Target, a bacterial GIY-YIG domain-containing protein: MRCFLYILKSLKDQEYYIGIAEDVEKRLKQHNAGKTFSTRSRRPFLLIYEEEHPTREAARKREMFLKSYAGVKEKRKIVNRIKNIGL

Starting nanobody, numbered sequentially along the chain: QVQLVESGGGLVQAGGSLRLSCAASGFKNPISQQHWYRQAPGKEREWVAAIISYEDELHYADSVKGRFTISRDNAKNTVYLQMNSLKPEDTAVYYCNVLHRERKGIFDDYWGQGTQVTVSA

Folding the sequences together gives this model.
Amino acid sequence: MRCFLYILKSLKDQEYYIGIAEDVEKRLKQHNAGKTFSTRSRRPFLLIYEEEHPTREAARKREMFLKSYAGVKEKRKIVNRIKNIGL
Amino acid sequence: QVQLVESGGGLVQAGGSLRLSCAASGFKNPISQQHWYRQAPGKEREWVAAIISYEDELHYADSVKGRFTISRDNAKNTVYLQMNSLKPEDTAVYYCNVLHRERKGIFDDYWGQGTQVTVSA
């Protein structure tokens, strides 16, 4: 079952949220509806990045990496990419 | 290719109304995330209103709730900001913003050139 790693940007605090889901659009809606306790106070969120993985386990491993100290440079590279397009 | 063109700005007295438009062209796929931002002189650009999903989920900054309404007309690829009960602190250049999905999960960030809104006491 394929799964996605996704990154959201909070419009309230301008910081990021990393998660995994099989259906990213549905998960984004759940976050913005306030159905996730950890993100409720940071609404609303924008979807800025998603990447597909062949399994939930692979997406989880990627999530753990990007949340870790070892992954901080990769996370910054991903989120900063959007700032260089469109303007 | 891709263009966002704001219009509808101007000078208005406090308590008045304005309707901003943002015409989008050159997008190959439907737009799901459309926003308004504003920048007052000497301040950082701040978010004002957003349409976040294809289901037109609407969100507003606290400073404009109850006074501003964001909407869109997908047939015209145009987003609107209806601004009522305007205050001098709403004076700013207003920018249309689109966050658009490219293939392979990458989003592009597009901005218009802005339209000036000036609210006099």
């Amino acid at each position: 079952m394929r799964c996605f790693l996704y990154i959201l940007k909070s419009l309230k605090d301008q910081e990021y949220y990393i998660g995994i889901a099989e259906d990213v659009e549905k998960r984004l809606k759940q976050h913005n509806a306030g159905k996730t306790f950890s993100t409720r106070s940071r609404r609303p969120f924008l979807l800025i990045y998603e990447e597909e993985h062949p399994t939930r386990e692979a997406a989880r491993k990627r999530e753990m990496f990007l949340k870790s100290y070892a992954g901080v440079k990769e996370k910054r590279k991903i989120v900063n990419r959007i700032k260089n397009i469109g303007l | 290719q891709v263009q966002l063109v704001e219009s509808g700005g101007g000078l208005v007295q406090a308590g008045g109304s304005l309707r901003l438009s943002c015409a989008a062209s050159g997008f190959k796929n439907p737009i799901s995330q459309q926003h308004w931002y504003r920048q007052a002189p000497g301040k950082e650009r701040e978010w004002v209103a957003a349409i976040i999903s294809y289901e037109d989920e609407l969100h507003y900054a606290d400073s404009v709730k109850g006074r501003f309404t964001i909407s869109r007309d997908n047939a015209k690829n145009t987003v609107y900001l209806q601004m009522n009960s305007l205050k001098p602190e709403d004076t700013a250049v207003y920018y249309c913003n689109v966050l658009h999905r490219e293939r392979k999960g990458i989003f592009d960030d597009y901005w218009g050139q802005g339209t000036q809104v000036t609210v006099s006491a």

Nothing here has been assayed; all structures and effects on binding are computed.

## Candidate 1: positions 58 and 108

Leu58 to Thr in CDR2, together with Asp108 to Gly in CDR3, is predicted to impair binding severely. In the starting design, Leu58 has no lasting contact with the target, while Asp108 rests against target Ile85. The candidate cannot be placed reliably, so its new contacts are unknown. Glycine removes a side chain and may loosen the loop, but either substitution could be responsible.

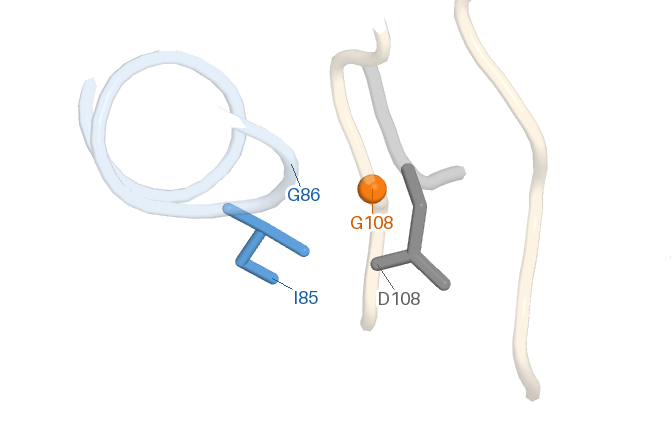
Asp108 to Gly near target Ile85 and Gly86, overlaid on the earlier pose, with the old side chain gray, the new residue orange and target residues blue. These views use one predicted model apiece and draw its polar contacts as dashes; only those that persist from model to model count as bonds in the text.

## Candidate 2: positions 59 and 107

Combining His59 to Lys with Phe107 to Ser is predicted to be highly damaging. His59 in CDR2 normally lies against target Pro44, and Phe107 in CDR3 covers the target strand at Leu47, Ile48 and Tyr49. No dependable binding mode emerges. A small, polar serine cannot replace an aromatic ring on this hydrophobic surface, a plausible cause, although the lysine may contribute.

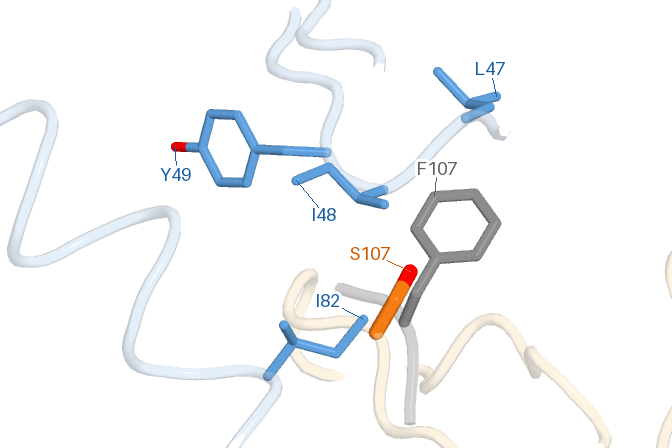
Phe107 to Ser, overlaid on the earlier pose beside target Leu47, Ile48, Tyr49 and Ile82.

## Candidate 3: positions 101 and 109

Two CDR3 substitutions, Arg101 to Tyr and Asp109 to Trp, are predicted to destabilize the complex greatly. Arg101 forms salt bridges with target Glu25 and Glu50, which uncharged tyrosine cannot reproduce. Asp109 sits against target Ile82, where tryptophan may be too bulky. Both explanations are tentative because the candidate's pose is uncertain.

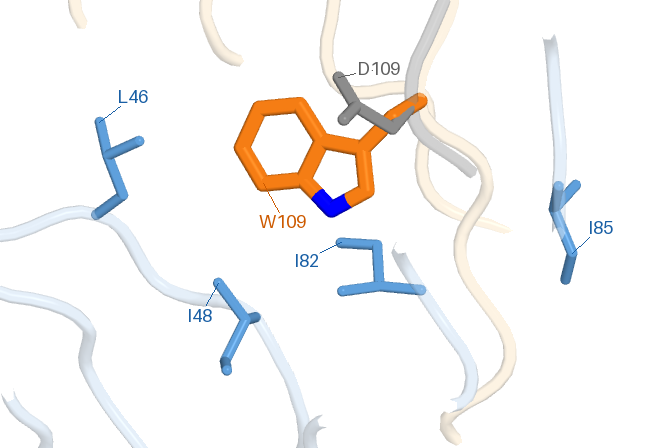
Asp109 to Trp, overlaid on the earlier pose near target Leu46, Ile48, Ile82 and Ile85.

## Candidate 4: positions 106 and 108

Ile106 to Leu with Asp108 to Gly is predicted to be deleterious. Ile106 only grazes target Arg81, and Asp108 contacts target Ile85; their replacements cannot be located with confidence. Gly108 has now appeared in two unfavorable pairs, which casts suspicion on it without isolating its effect. The starting design remains the running best.

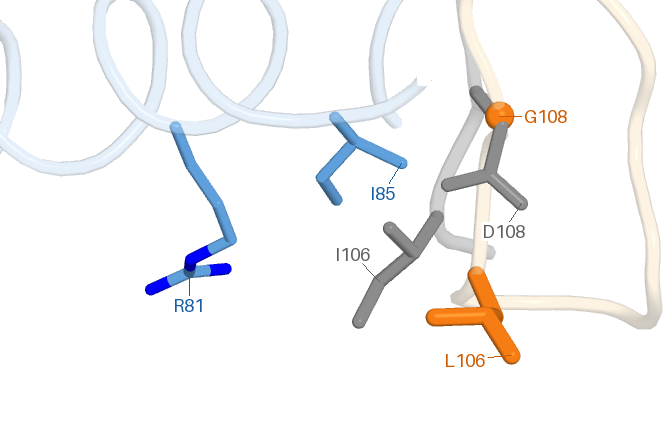
Ile106 to Leu and Asp108 to Gly, overlaid on the earlier pose near target Arg81 and Ile85.

## Candidate 5: positions 33 and 108

Gln33 to Asn in CDR1, paired with Asp108 to Arg, is predicted to improve binding. The shorter Asn33 gives up a hydrogen bond to the backbone of target Leu47 and just brushes target Leu46. Arg108 trades the contact with target Ile85 for light ones with Arg81 and Ile82. Next door, binder Asp109 gains a backbone-to-backbone hydrogen bond with target Ile82, so the benefit may come from how CDR3 settles. Both substitutions are carried forward in the new running best.

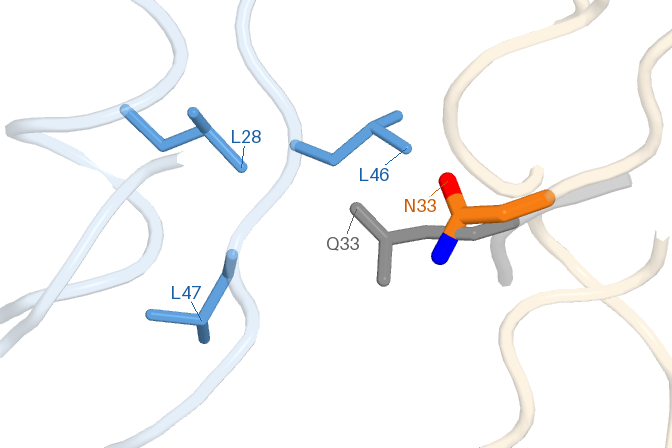
Gln33 to Asn, with target Leu28, Leu46 and Leu47.

## Candidate 6: positions 101 and 108

Arg101 to Tyr and Arg108 to Lys together are predicted to impair binding. Lys108 engages more closely than the arginine, lying against target Arg81 and Ile85 and hydrogen bonding to the Arg81 backbone. Tyr101, however, loses the salt bridge to target Glu50 and finds no steady partner. The lost charge pair is the likelier cause, consistent with candidate 3.

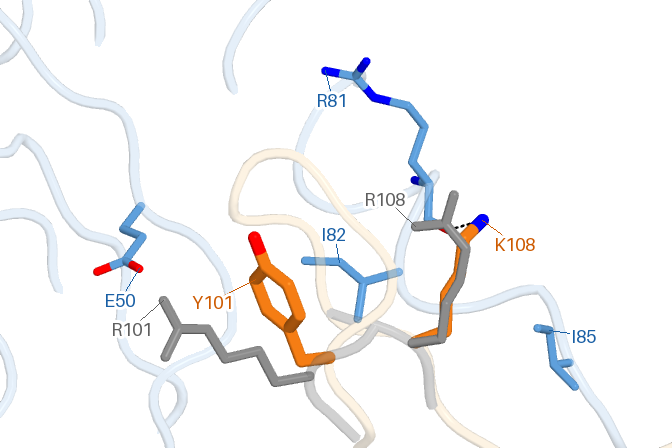
Arg108 to Lys and Arg101 to Tyr, with target Glu50, Arg81, Ile82 and Ile85.

## Candidate 7: position 52

On its own, Ile52 to Ala in CDR2 is predicted to be severely deleterious. Isoleucine nestles against target Pro44 and Leu46, whereas the alanine candidate has no well-defined pose. A methyl group is probably too small to cover this nonpolar patch. Because nothing else changes, this is direct evidence that the prediction depends on the side chain at 52.

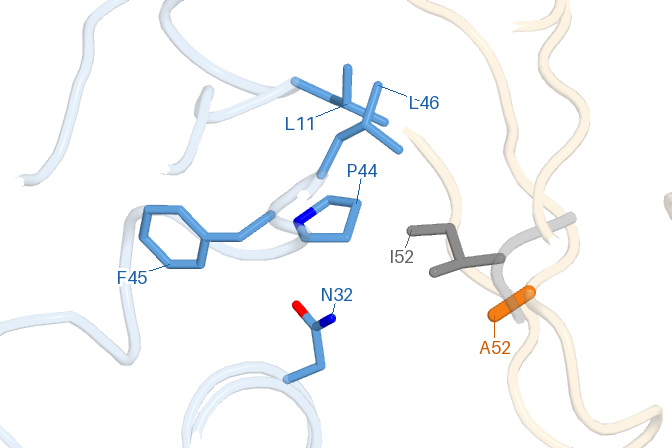
Ile52 to Ala, with target Leu11, Asn32, Pro44, Phe45 and Leu46.

## Candidate 8: positions 57 and 105

With Glu57 to His in CDR2 and Gly105 to His in CDR3, the complex is predicted to be strongly destabilized. Both original residues make only glancing contacts, Glu57 with target Lys29 and Asn32, and Gly105 with target Tyr49 and Glu50. The new pose is unresolved. A ring at 105 might crowd the target strand, or removing an acid near target Lys29 might be costly.

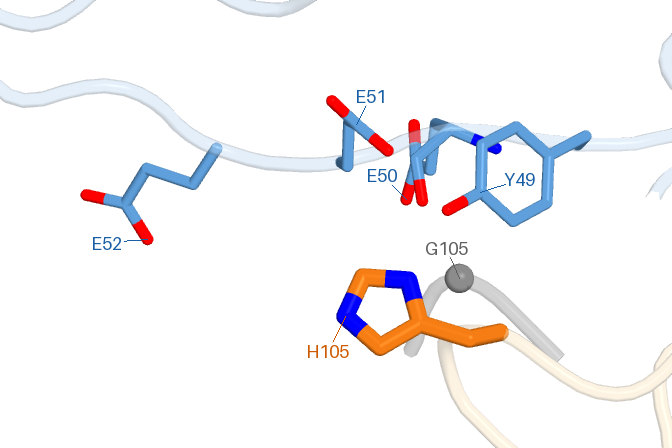
Gly105 to His, with target Tyr49, Glu50, Glu51 and Glu52.

## Candidate 9: positions 99 and 105

Leu99 to Ile plus Gly105 to Pro, both in CDR3, is predicted to be neutral. Ile99 keeps leucine's contacts with target Leu46 and Ile48, as suits a hydrophobic residue of the same size. Pro105 still skims target Glu50, though binder Ile52 loses touch with target Pro44. Glycine is evidently not essential at 105 in this setting. Neither substitution is kept.

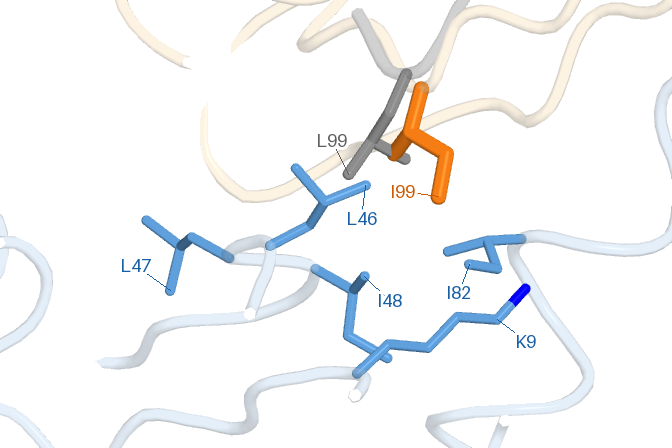
Leu99 to Ile, with target Lys9, Leu46, Leu47, Ile48 and Ile82.

## Candidate 10: positions 52 and 59

Changing Ile52 to Pro and His59 to Asn is predicted to be damaging. Both original side chains meet target Pro44, with Ile52 also reaching Leu46, and neither replacement holds a steady contact. Binder Glu55 loses its salt bridge to target Lys29. Binder Tyr54 moves against target Asn32 and Pro44 and hydrogen bonds to the Phe45 backbone, but this rearrangement of CDR2 apparently fails to compensate.

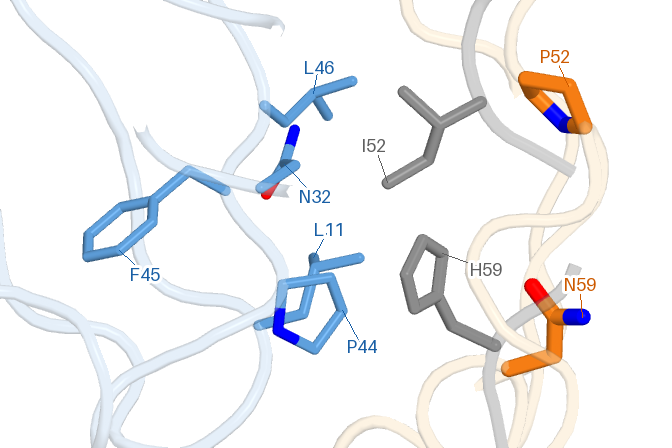
Ile52 to Pro and His59 to Asn, with target Leu11, Asn32, Pro44, Phe45 and Leu46.

## Candidate 11: position 52

Ile52 to Phe is predicted to destabilize the complex. The ring still contacts target Pro44 and Leu46, and binder Tyr54, Glu57 and Leu99 pick up target Lys29, Asn32 and Ile82, respectively. However, the salt bridge from binder Glu55 to target Lys29 disappears, as does the backbone hydrogen bond from binder Asp109 to target Ile82. The extra bulk seems to shift the binder, suggesting that position 52 needs a particular size as well as hydrophobicity.

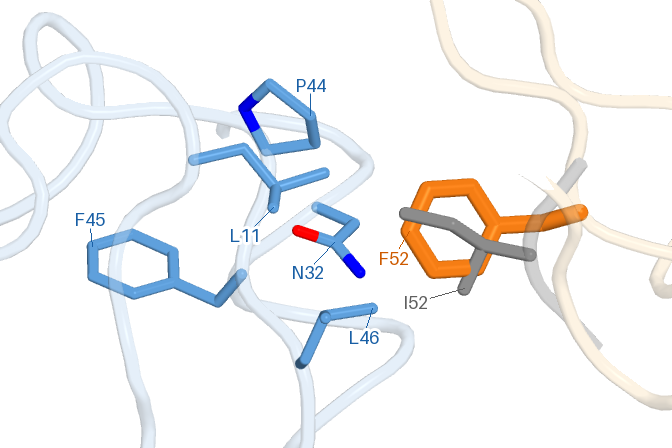
Ile52 to Phe, with target Leu11, Asn32, Pro44, Phe45 and Leu46.

## Candidate 12: positions 29 and 55

Asn29 to Gly in CDR1, with Glu55 to Asp in CDR2, is predicted to be beneficial. Binder position 29 has no steady target contact before or after. The shorter Asp55 exchanges the salt bridge with target Lys29 for a hydrogen bond to target Asn32, and binder Tyr54 settles against Glu25 and Lys29 on the same target helix. Closer seating on this helix may explain the gain, though an indirect effect of glycine is possible. Both substitutions join the running best.

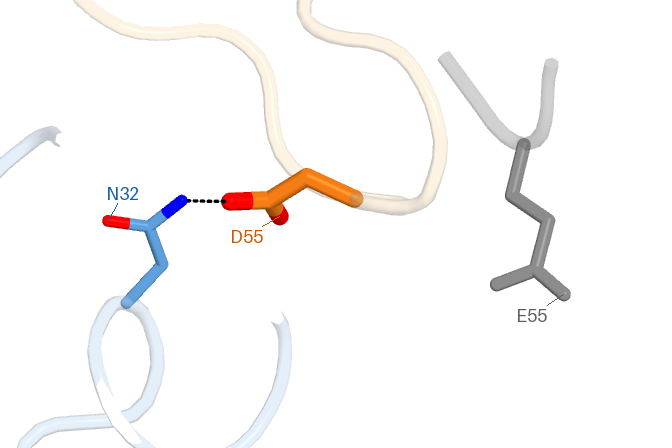
Glu55 to Asp beside target Asn32, with the old binder overlaid on the new pose.

## Candidate 13: position 109

The single substitution Asp109 to Glu is predicted to stabilize the complex. Glutamate keeps the backbone hydrogen bond with target Ile82 and adds a salt bridge to target Lys9. Binder Leu99 also comes into contact with target Ile82. The extra methylene probably lets the same negative charge reach the lysine without pulling the backbone away. This candidate becomes the running best.

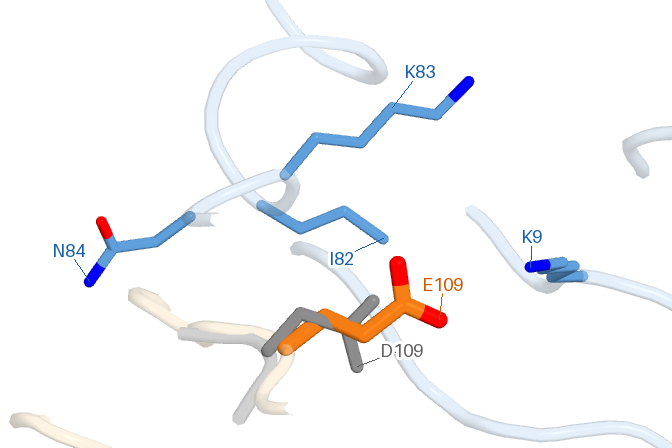
Asp109 to Glu, with target Lys9, Ile82, Lys83 and Asn84.

## Candidate 14: positions 54 and 99

Tyr54 to Ser alongside Leu99 to Asn is predicted to impair binding. Ser54 loses the ring's contacts with target Glu25 and Lys29, and polar Asn99 retains target Leu46 but not Ile48 or Ile82. Binder Gly105 loses its backbone hydrogen bond to target Glu50, and binder Phe107 leaves target Tyr49. Binder Asn33 gains contact with target Leu46 and binder Asp55 pairs with target Lys29, but these apparently cannot offset the lost nonpolar surface.

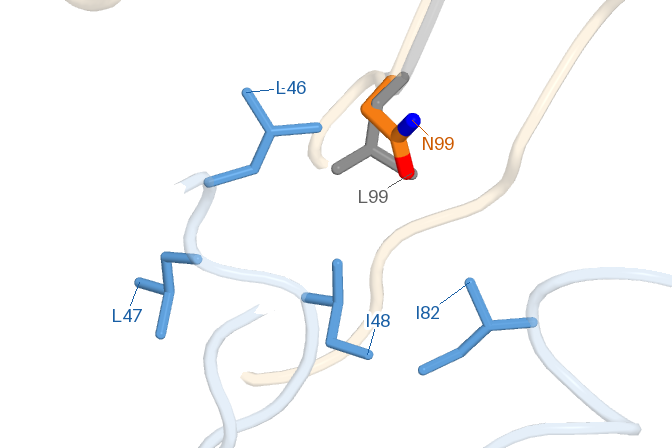
Leu99 to Asn, with target Leu46, Leu47, Ile48 and Ile82.

## Candidate 15: positions 104 and 110

The CDR3 pair Lys104 to Trp and Tyr110 to Leu is predicted to be deleterious. Trp104 keeps the contact with target Phe4 and spreads over Glu50, Glu51 and Glu52. Leu110 loses tyrosine's faint contact with target Asn84, and binder Leu99 parts from target Ile82. The broader footprint brings no net gain, perhaps because a positive lysine suits this acidic stretch better than an indole.

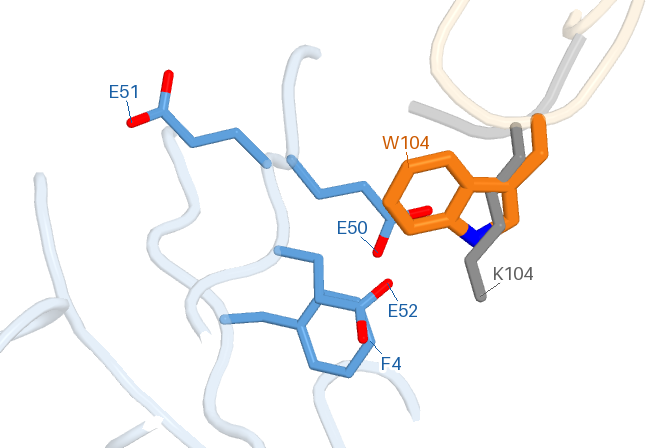
Lys104 to Trp, with target Phe4, Glu50, Glu51 and Glu52.

## Candidate 16: positions 52 and 54

Ile52 to Thr combined with Tyr54 to Trp is predicted to be very damaging. Thr52 loses target Pro44 and scarcely reaches Leu46. Trp54 shifts along the target helix from Glu25 and Lys29 to Leu28, Lys29 and Asn32, while binder Leu99 loses target Ile82. A smaller, polar residue at 52 is a likely culprit given the alanine result, but tryptophan may share the blame.

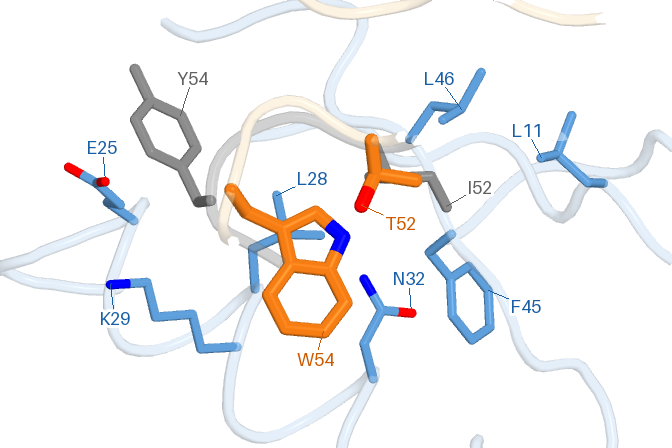
Tyr54 to Trp and Ile52 to Thr, with target Glu25, Leu28, Lys29, Asn32 and Leu46 among the residues drawn.

## Candidate 17: positions 52 and 105

Ile52 to Val with Gly105 to Ala is predicted to be tolerated, leaving binding about the same. Val52 holds target Leu46 but not Pro44, and Ala105 gives up the backbone hydrogen bond to target Glu50. New contacts from binder Tyr54 to target Leu28 and from binder Glu109 to target Ile82 may balance these losses. Valine resembles threonine in shape, so its nonpolar character may be what matters. The running best is unchanged.

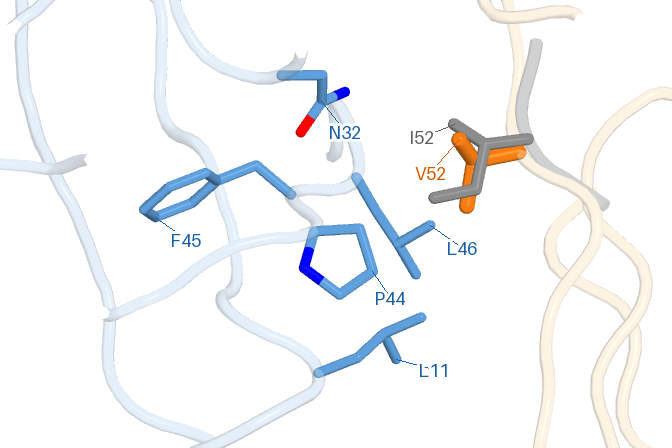
Ile52 to Val, with target Leu11, Asn32, Pro44, Phe45 and Leu46.

## Candidate 18: position 108

Arg108 to Gln is predicted to be neutral. Arginine lies against target Asn84, whereas glutamine lightly meets target Arg81, Ile82 and Lys83. Binder Asn33 and Tyr54 gain contacts with target Leu46 and Leu28, respectively, while the backbone hydrogen bond between binder Gly105 and target Glu50 is lost. Positive charge therefore seems unnecessary at 108. The substitution is not carried forward.

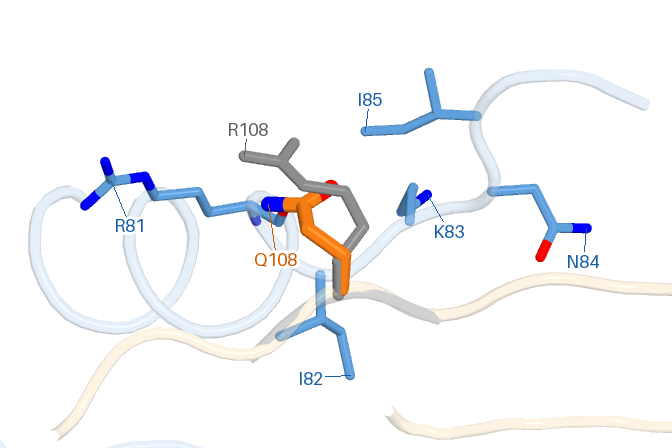
Arg108 to Gln, with target Arg81, Ile82, Lys83, Asn84 and Ile85.

## The final design and what the target favors

The best design overall is candidate 13, carrying Asn29 to Gly, Gln33 to Asn, Glu55 to Asp, Asp108 to Arg and Asp109 to Glu. It is predicted to bind far better than the start, and its interface is modelled with confidence.

Final sequence: QVQLVESGGGLVQAGGSLRLSCAASGFKGPISNQHWYRQAPGKEREWVAAIISYDDELHYADSVKGRFTISRDNAKNTVYLQMNSLKPEDTAVYYCNVLHRERKGIFREYWGQGTQVTVSA

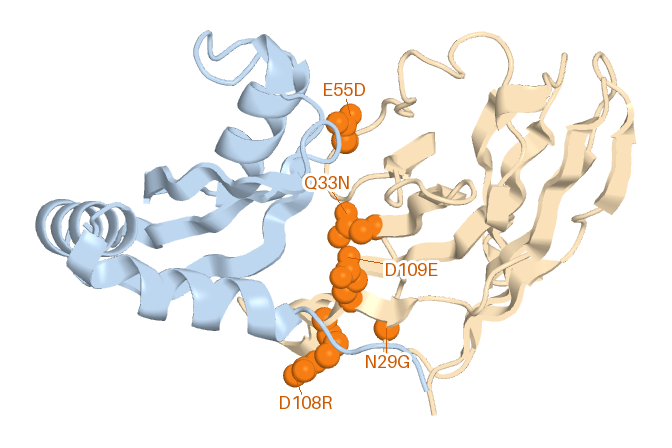
The final complex, with the target pale blue, the binder pale orange and side chains that differ from the start as orange spheres.

The predictions favor nonpolar coverage of the target from Pro44 to Tyr49. Binder position 52 suits a medium, branched aliphatic side chain, isoleucine or valine, against target Leu46. Position 99 suits leucine or isoleucine against target Leu46 and Ile48, and Phe107 supplies a ring over target Leu47 to Tyr49. Binder His59 and framework Trp47 contact target Pro44, and binder His35 meets target Leu46, though none of these is varied alone.

Around this core, the predictions favor matched charges. The clearest case is binder Glu109, long enough to reach target Lys9 while its backbone bonds to target Ile82. Paired substitutions also support keeping binder Arg101 opposite target Glu50, Lys104 by target Phe4, and Tyr54 on the target helix at Glu25 and Lys29. Position 108 accepts arginine or glutamine, and 105 accepts glycine, alanine or proline.

The clearest choices to avoid are alanine and phenylalanine at 52. On weaker evidence from pairs, the predictions also disfavor proline or threonine at 52, small polar residues at 54, 59, 99 or 107, tyrosine at 101, glycine at 108, and bulkier rings at 54, 104, 105 or 109. Added contacts do not by themselves improve predicted binding, particularly when hydrophobic packing or a charge pair is lost elsewhere.